# A nanobody against a thioredoxin domain-containing protein

The binder covers a patch of this vertebrate thioredoxin domain-containing protein made of several loops, the start of a helix and the edge of a strand. All structures and binding effects described here come from prediction, not laboratory testing.

Target: MVGVKVIGNDSEFQPELTSAGSRLAVVKFTMAGCRPCVRISPAFNMLSNKYPHVVFLEVDVHVCQATAAANNISATPTFLFFRNKVRIDQYQGADASGLEEKIKQHFKKNYYCFHCLTLILLTKLT

Starting nanobody: QVQLQESGGGLEQPGGSLRLSCATSGVTGRIGEQGWYRQAPGKQRELVATFLSDGTTYYADFVEGRFTISRDNAKNTVYLQMNGLRPEDTAVYYCHAAIEDEDDWVDTMYWGQGTQVTVSS

Co-folded model of the target and the binder:
């Protein structure tokens, strides 16, 4: 079962982004005592199962203070989107529909490009 | 506008005590937590202690029972009682609050300007 990987300290974050590679990585920044963070947590877990080719990470800003600072986190929940270790987008707030639309946006972009490349290659083989 | 006002820093001898205060004003939403961070020269900012809205407290391991966080709910003010001060406690201490925005889907993090604590060697 694919699920959310909880980052245990600041030294674990960059290796997990490296491991995600060219896959989309969605990073939830959260904080103890954050009711909006608790509210969206079930949906975040469900999305991790719905999009098994997307890497879902969770970072607590108290546990990973340097990581939160380096990424300029000023509110929770904040979702950062990475590909090839580059931050490509963000989404802020406990709104599961808005979060999923962001995931689809970055998934659809790659899907369309992948389909175009595949069709071109198949055409050249014939 | 949310504002955090810090006070109580200063110079102290090893083994001495200081009490830091942070008053939070302009709050329109639920305060999820209030607490203290510190940053020594050349080091990363680190959590010292936090007080959650449900009364739960957390202390960093380096505190070793020497500091106590408390809150006056009527004033939205948190205190850090610092006892048994050591030279390695020398740092700028920042007040922190996380506050749920009105009708919003986030807790926003606010920081004070910092108060210097210096413990002589």
């Amino acid at each position: 079962m694919v699920g959310v990987k909880v980052i245990g300290n600041d030294s674990e974050f960059q290796p997990e982004l490296t491991s995600a590679g060219s896959r989309l990585a969605v990073v939830k920044f959260t904080m103890a005592g954050c009711r909006p963070c608790v509210r969206i947590s079930p949906a975040f877990n469900m999305l991790s199962n719905k999009y098994p080719h997307v890497v879902f990470l969770e970072v607590d800003v108290h546990v990973c203070q340097a990581t939160a600072a380096a990424n300029n986190i000023s509110a929770t929940p904040t979702f950062l989107f990475f590909r090839n270790k580059v931050r490509i987008d963000q989404y802020q707030g406990a709104d599961a529909s808005g979060l999923e639309e962001k995931i689809k946006q970055h998934f659809k972009k790659n899907y369309y490009c992948f389909h175009c490349l595949t069709l071109i290659l198949l055409t050249k083989l014939t | 506008q949310v504002q955090l006002q810090e006070s109580g820093g200063g110079l102290e001898q090893p083994g001495g005590s200081l009490r830091l205060s942070c008053a939070t004003s302009g709050v329109t939403g639920r305060i999820g937590e209030q607490g203290w961070y510190r940053q020594a020269p050349g080091k990363q900012r680190e959590l010292v202690a936090t007080f959650l809205s449900d009364g739960t407290t957390y202390y960093a391991d380096f505190v070793e029972g020497r500091f106590t966080i408390s809150r006056d709910n009527a004033k939205n003010t948190v205190y850090l009682q610092m006892n048994g001060l050591r030279p390695e406690d020398t740092a700028v201490y920042y007040c922190h609050a996380a506050i749920e925005d009105e009708d919003d889907w986030v807790d926003t993090m606010y920081w004070g300007q910092g108060t210097q604590v210096t413990v002589s060697s």

Numbering is sequential along each chain, not an antibody scheme. The binder's CDR3 makes backbone hydrogen bonds to target S74, T76 and A94, while CDR1 reaches M31, R35 and H62. Each step is compared with the working design, the best so far, and substitutions are always in the binder.

## CDR3 beside target T76

Step 1. After D107->V, the binder is predicted to match the working design in affinity. Valine keeps the backbone hydrogen bond to target T76 and extends its packing from C34 to M31 and P36. Binder E100 loses contact with P36, which may offset this.

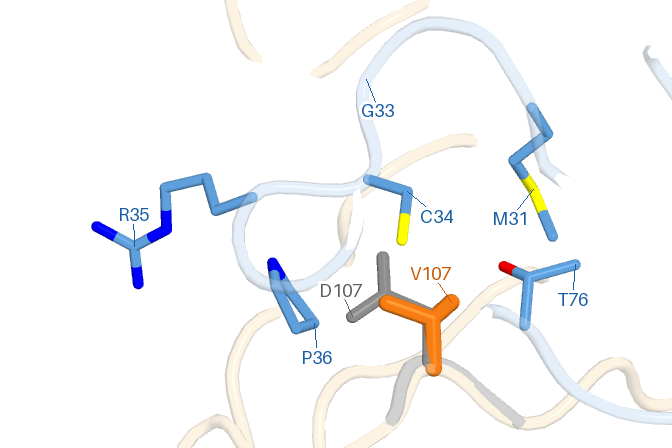
D107->V near target M31, C34, P36 and T76, with the old side chain gray, the new one orange and the target blue. In every panel, a dashed line is a polar contact in that particular model; the discussion ignores those that don't recur across predictions.

Step 2. Versus the working design, the V106->A variant is predicted to bind about equally well. Valine rests on target A75, T76 and Q92, whereas alanine only grazes the surface, so that packing seems dispensable.

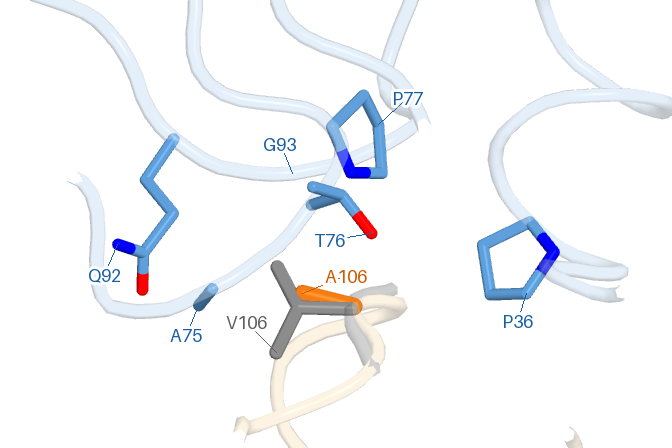
V106->A near target A75, T76 and Q92.

Step 3. D107->E is likely a wash. The longer acid keeps the same contact with target C34 and backbone bond to T76. The starting sequence remains the working design.

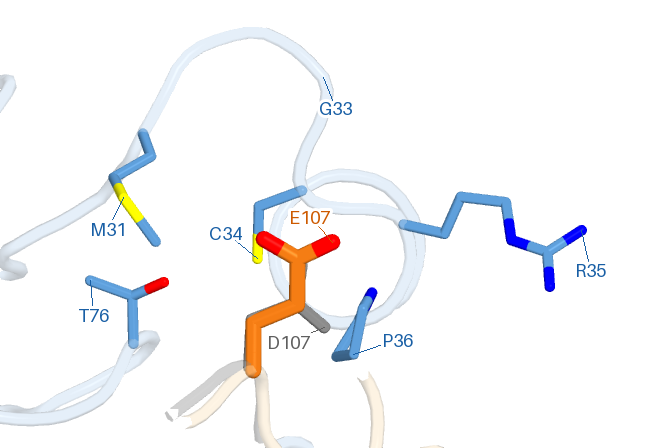
D107->E near target C34 and T76.

## CDR1 and the loop around target C34

Step 4. After R30->F, the binder is expected to gain affinity. Arginine puts a positive charge against target R35, while phenylalanine lies on the same residue uncharged, probably relieving repulsion. F30 is carried forward.

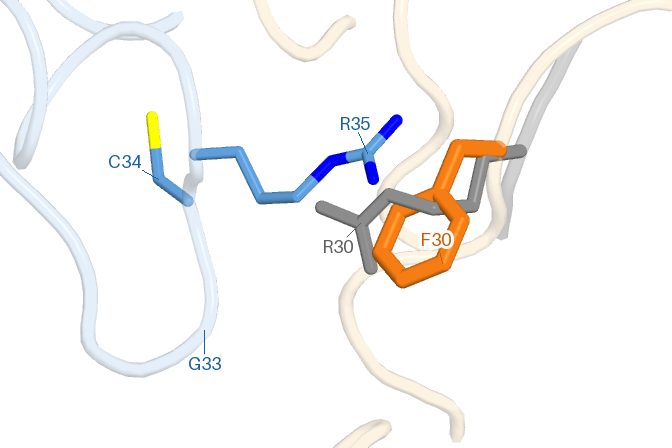
R30->F beside target R35.

Step 5. Versus the working design, the G32->V variant is predicted to bind far more weakly. Binder G32 only brushes target G33, and with valine the model cannot place the binder reliably. Glycine may provide room or a backbone shape that valine cannot, though the contacts leave this open.

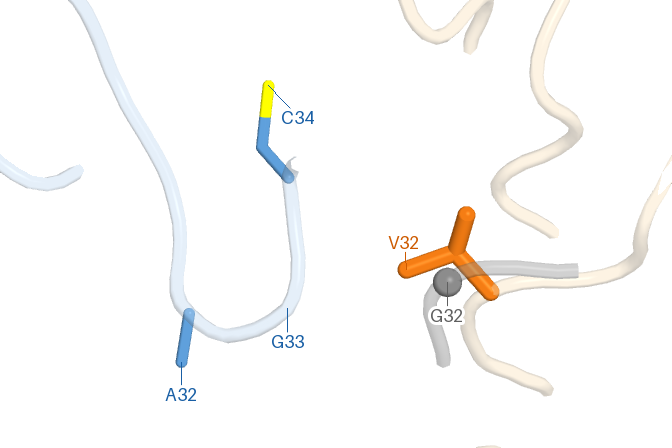
Binder G32->V near target A32, G33 and C34.

## CDR3 against target M31

Step 6. M109->I is likely an improvement. Both residues pack against target M31 and S74 and make a backbone bond to S74, but binder T50 and H96 now also touch target H62. The stiffer, branched side chain may seat the binder better. I109 is kept.

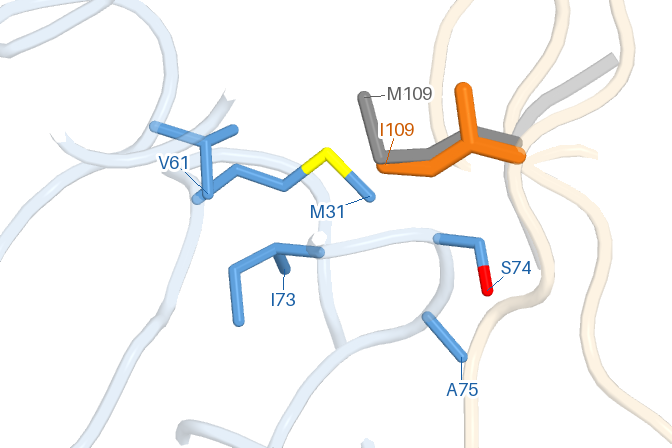
M109->I near target M31 and S74.

Step 7. After D104->S, V106->A and D107->T together, the binder is predicted to gain affinity. S104 gives up a salt bridge to target R39 but retains a backbone hydrogen bond to it, and A106 makes only light contact. T107 adds target M31 to its contacts with C34 and T76. Binder E33 now packs against target G33 and hydrogen-bonds to its backbone.

No single substitution can take the credit, and V106->A alone was neutral earlier. All three join the working design.

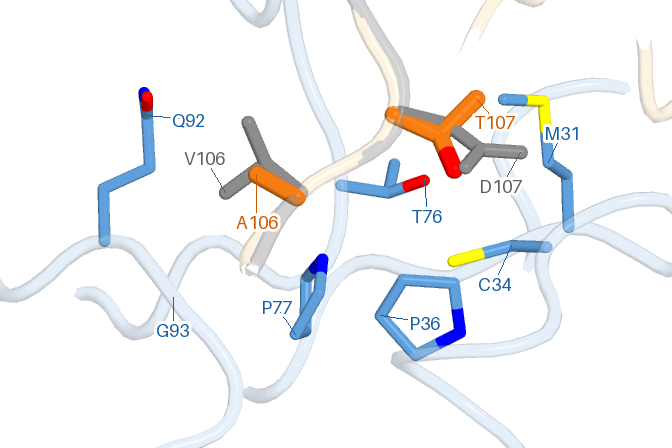
D107->T and V106->A near target M31, C34, T76 and Q92.

Step 8. Versus the working design, the T107->L variant is predicted to be the weaker binder. Leucine keeps the contacts with target M31, C34 and T76, but binder E33 loses both interactions with target G33. The bulkier side chain may push that loop slightly away.

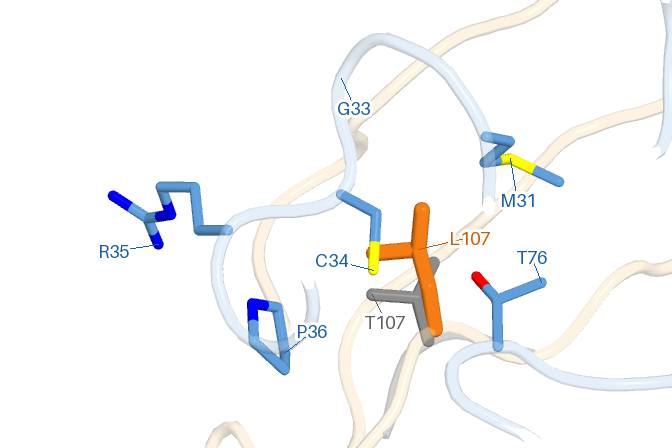
T107->L near target M31, G33, C34 and T76.

## The R35 edge

Step 9. F30->P is likely a wash. Proline hardly reaches target R35, and binder S104 loses its bond to R39. This suggests that the earlier gain at position 30 owes more to removing the positive charge than to adding a ring. F30 stays.

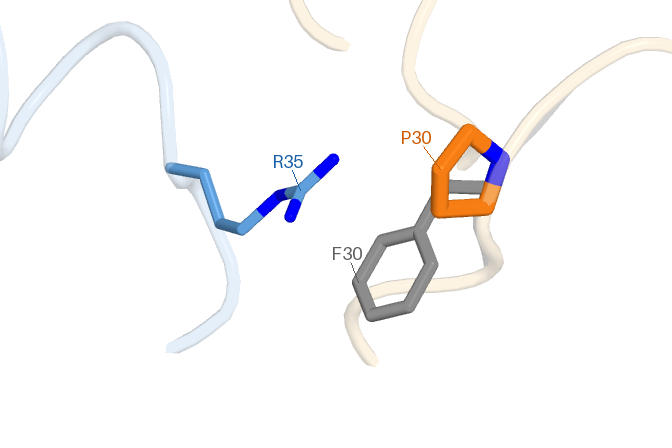
F30->P beside target R35.

## CDR3 along target S74 and A75

Step 10. After T108->M, the binder is expected to show much the same affinity. Threonine skims target S74 and A75, while methionine settles onto A75 with no evident benefit.

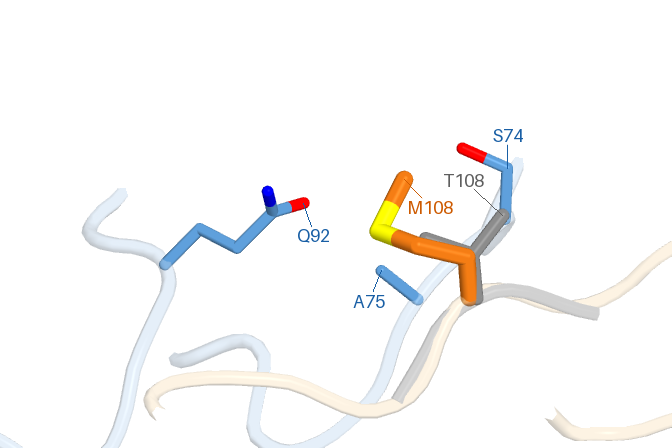
T108->M near target S74, A75 and Q92.

Step 11. Versus the working design, the I109->Q variant is predicted to bind far more weakly. Glutamine preserves the contacts with target M31 and S74 and even adds a hydrogen bond to the I73 backbone. However, binder E33 stops packing against target G33, and binder H96 leaves target H62. Since methionine and isoleucine both fare better, a polar amide is probably costly to bury beside M31.

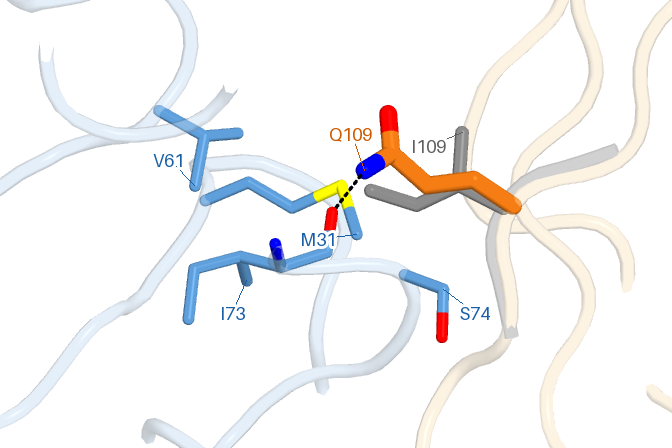
I109->Q near target M31, V61, I73 and S74.

Step 12. T108->V is likely a wash. Valine has a shape similar to threonine and touches target S74 and A75 just as lightly, so the hydroxyl appears unimportant. T108 remains.

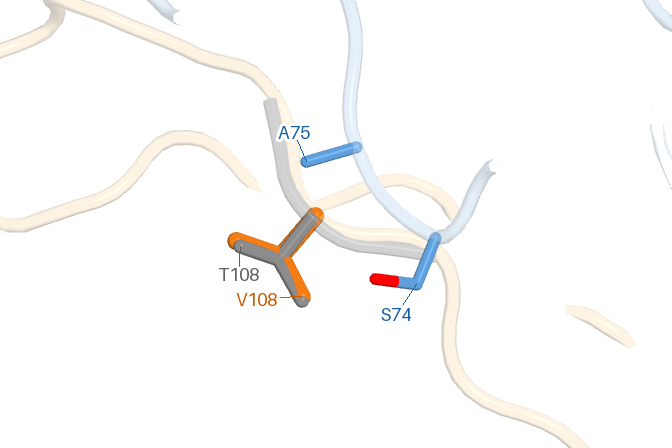
T108->V near target S74 and A75.

## CDR2 at target A32

Step 13. After L52->Y, the binder is predicted to hold about the same affinity. Tyrosine lies against target A32 as leucine does and finds no new partner, while binder E33 loses its packing with target H62.

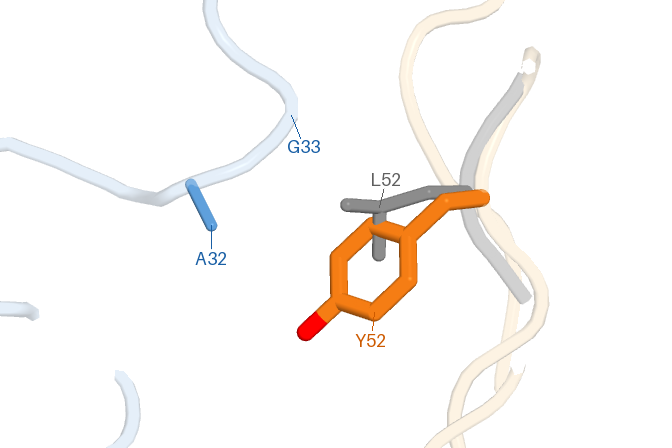
L52->Y near target A32 and G33.

Step 14. Versus the working design, the L52->I variant is expected to be an equally good binder. The contact shifts from target A32 to G33. These small residues seem to accept varied shapes, and L52 stays.

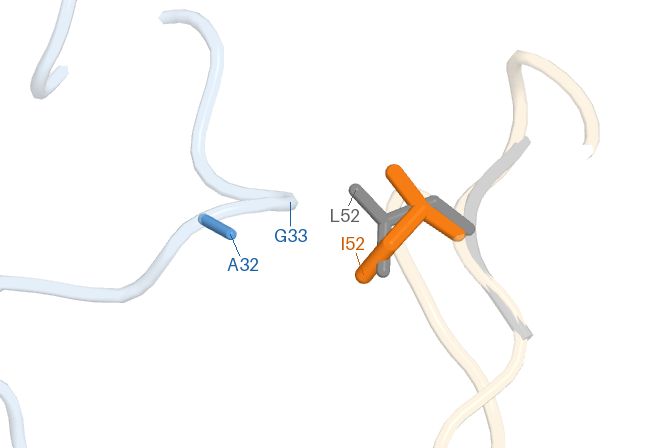
L52->I near target A32 and G33.

## CDR3 around target P36

Step 15. The combination of E100->A, S104->N and A106->I is likely a wash. A100 loses the salt bridge to target R35 but still touches P36. N104 keeps the backbone bond to target R39 and adds packing against R35 and P36, while I106 reaches A75 and Q92. Gains and losses may cancel, or each may be small. None of the three is kept.

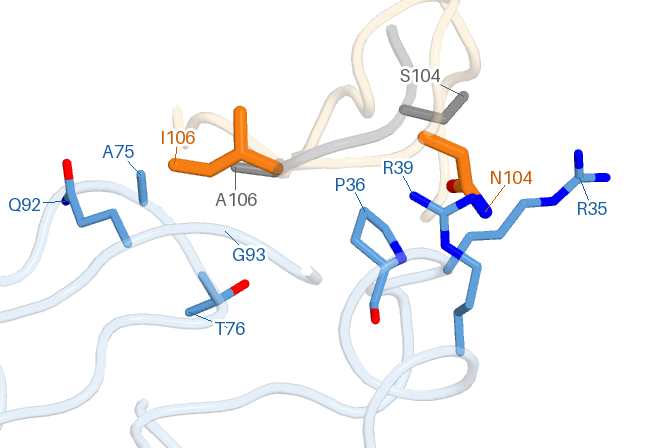
A106->I and S104->N near target R35, P36, R39, A75 and Q92.

Step 16. After T107->A, the binder is predicted to stay level with the working design. Alanine gives up the packing against target M31 and C34 but retains the backbone bond to T76. That bond survives every substitution here, and the side-chain packing appears to add little. T107 remains.

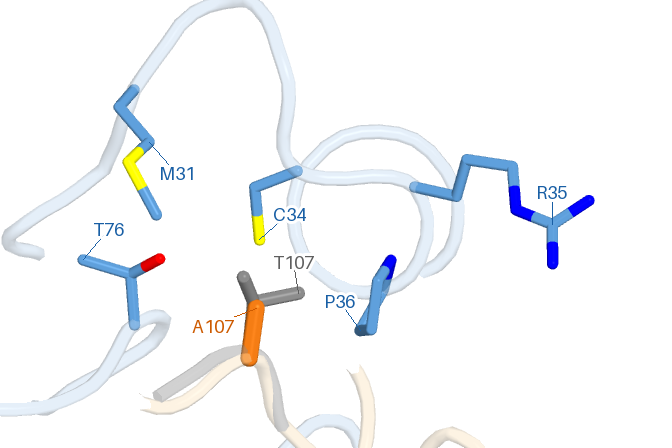
T107->A near target M31, C34 and T76.

## The resulting interface

The best design overall is the one from step 7, carrying R30->F, D104->S, V106->A, D107->T and M109->I. It is predicted to bind far better than the start, and its interface is modelled with confidence.

Final nanobody: QVQLQESGGGLEQPGGSLRLSCATSGVTGFIGEQGWYRQAPGKQRELVATFLSDGTTYYADFVEGRFTISRDNAKNTVYLQMNGLRPEDTAVYYCHAAIEDEDSWATTIYWGQGTQVTVSS

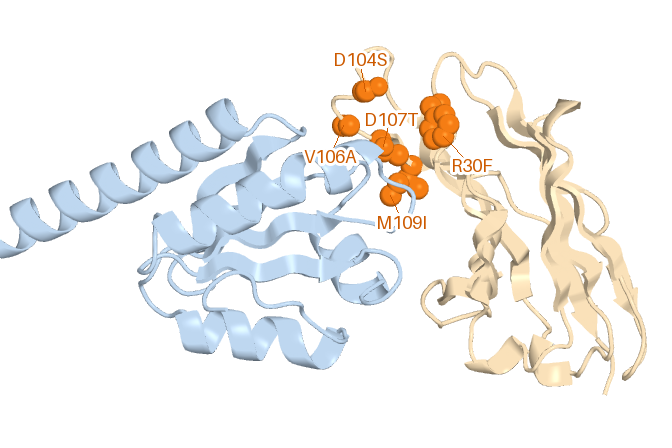
The final complex, with the target pale blue, the binder pale orange and the side chains that differ from the start as orange spheres.

## What this target wants

The predictions favor a CDR3 held by backbone hydrogen bonds from binder W105, T107 and I109 to target A94, T76 and S74. Target M31 is covered by binder A98, T107 and I109, and target H62 is surrounded by binder E33, Y37, T50 and H96. That last group was never varied, so its importance is inferred from contacts.

The favored side chains are a hydrophobic one at binder position 109, with isoleucine the best tried, a small one such as threonine or alanine at 107, and an uncharged one at 30, facing target R35. Binder positions 52, 106 and 108 tolerate the alternatives tried, and extra packing there brings no clear predicted gain.

The predictions argue against arginine at binder position 30, valine in place of glycine at 32, leucine at 107 and polar glutamine at 109, even when it adds a hydrogen bond.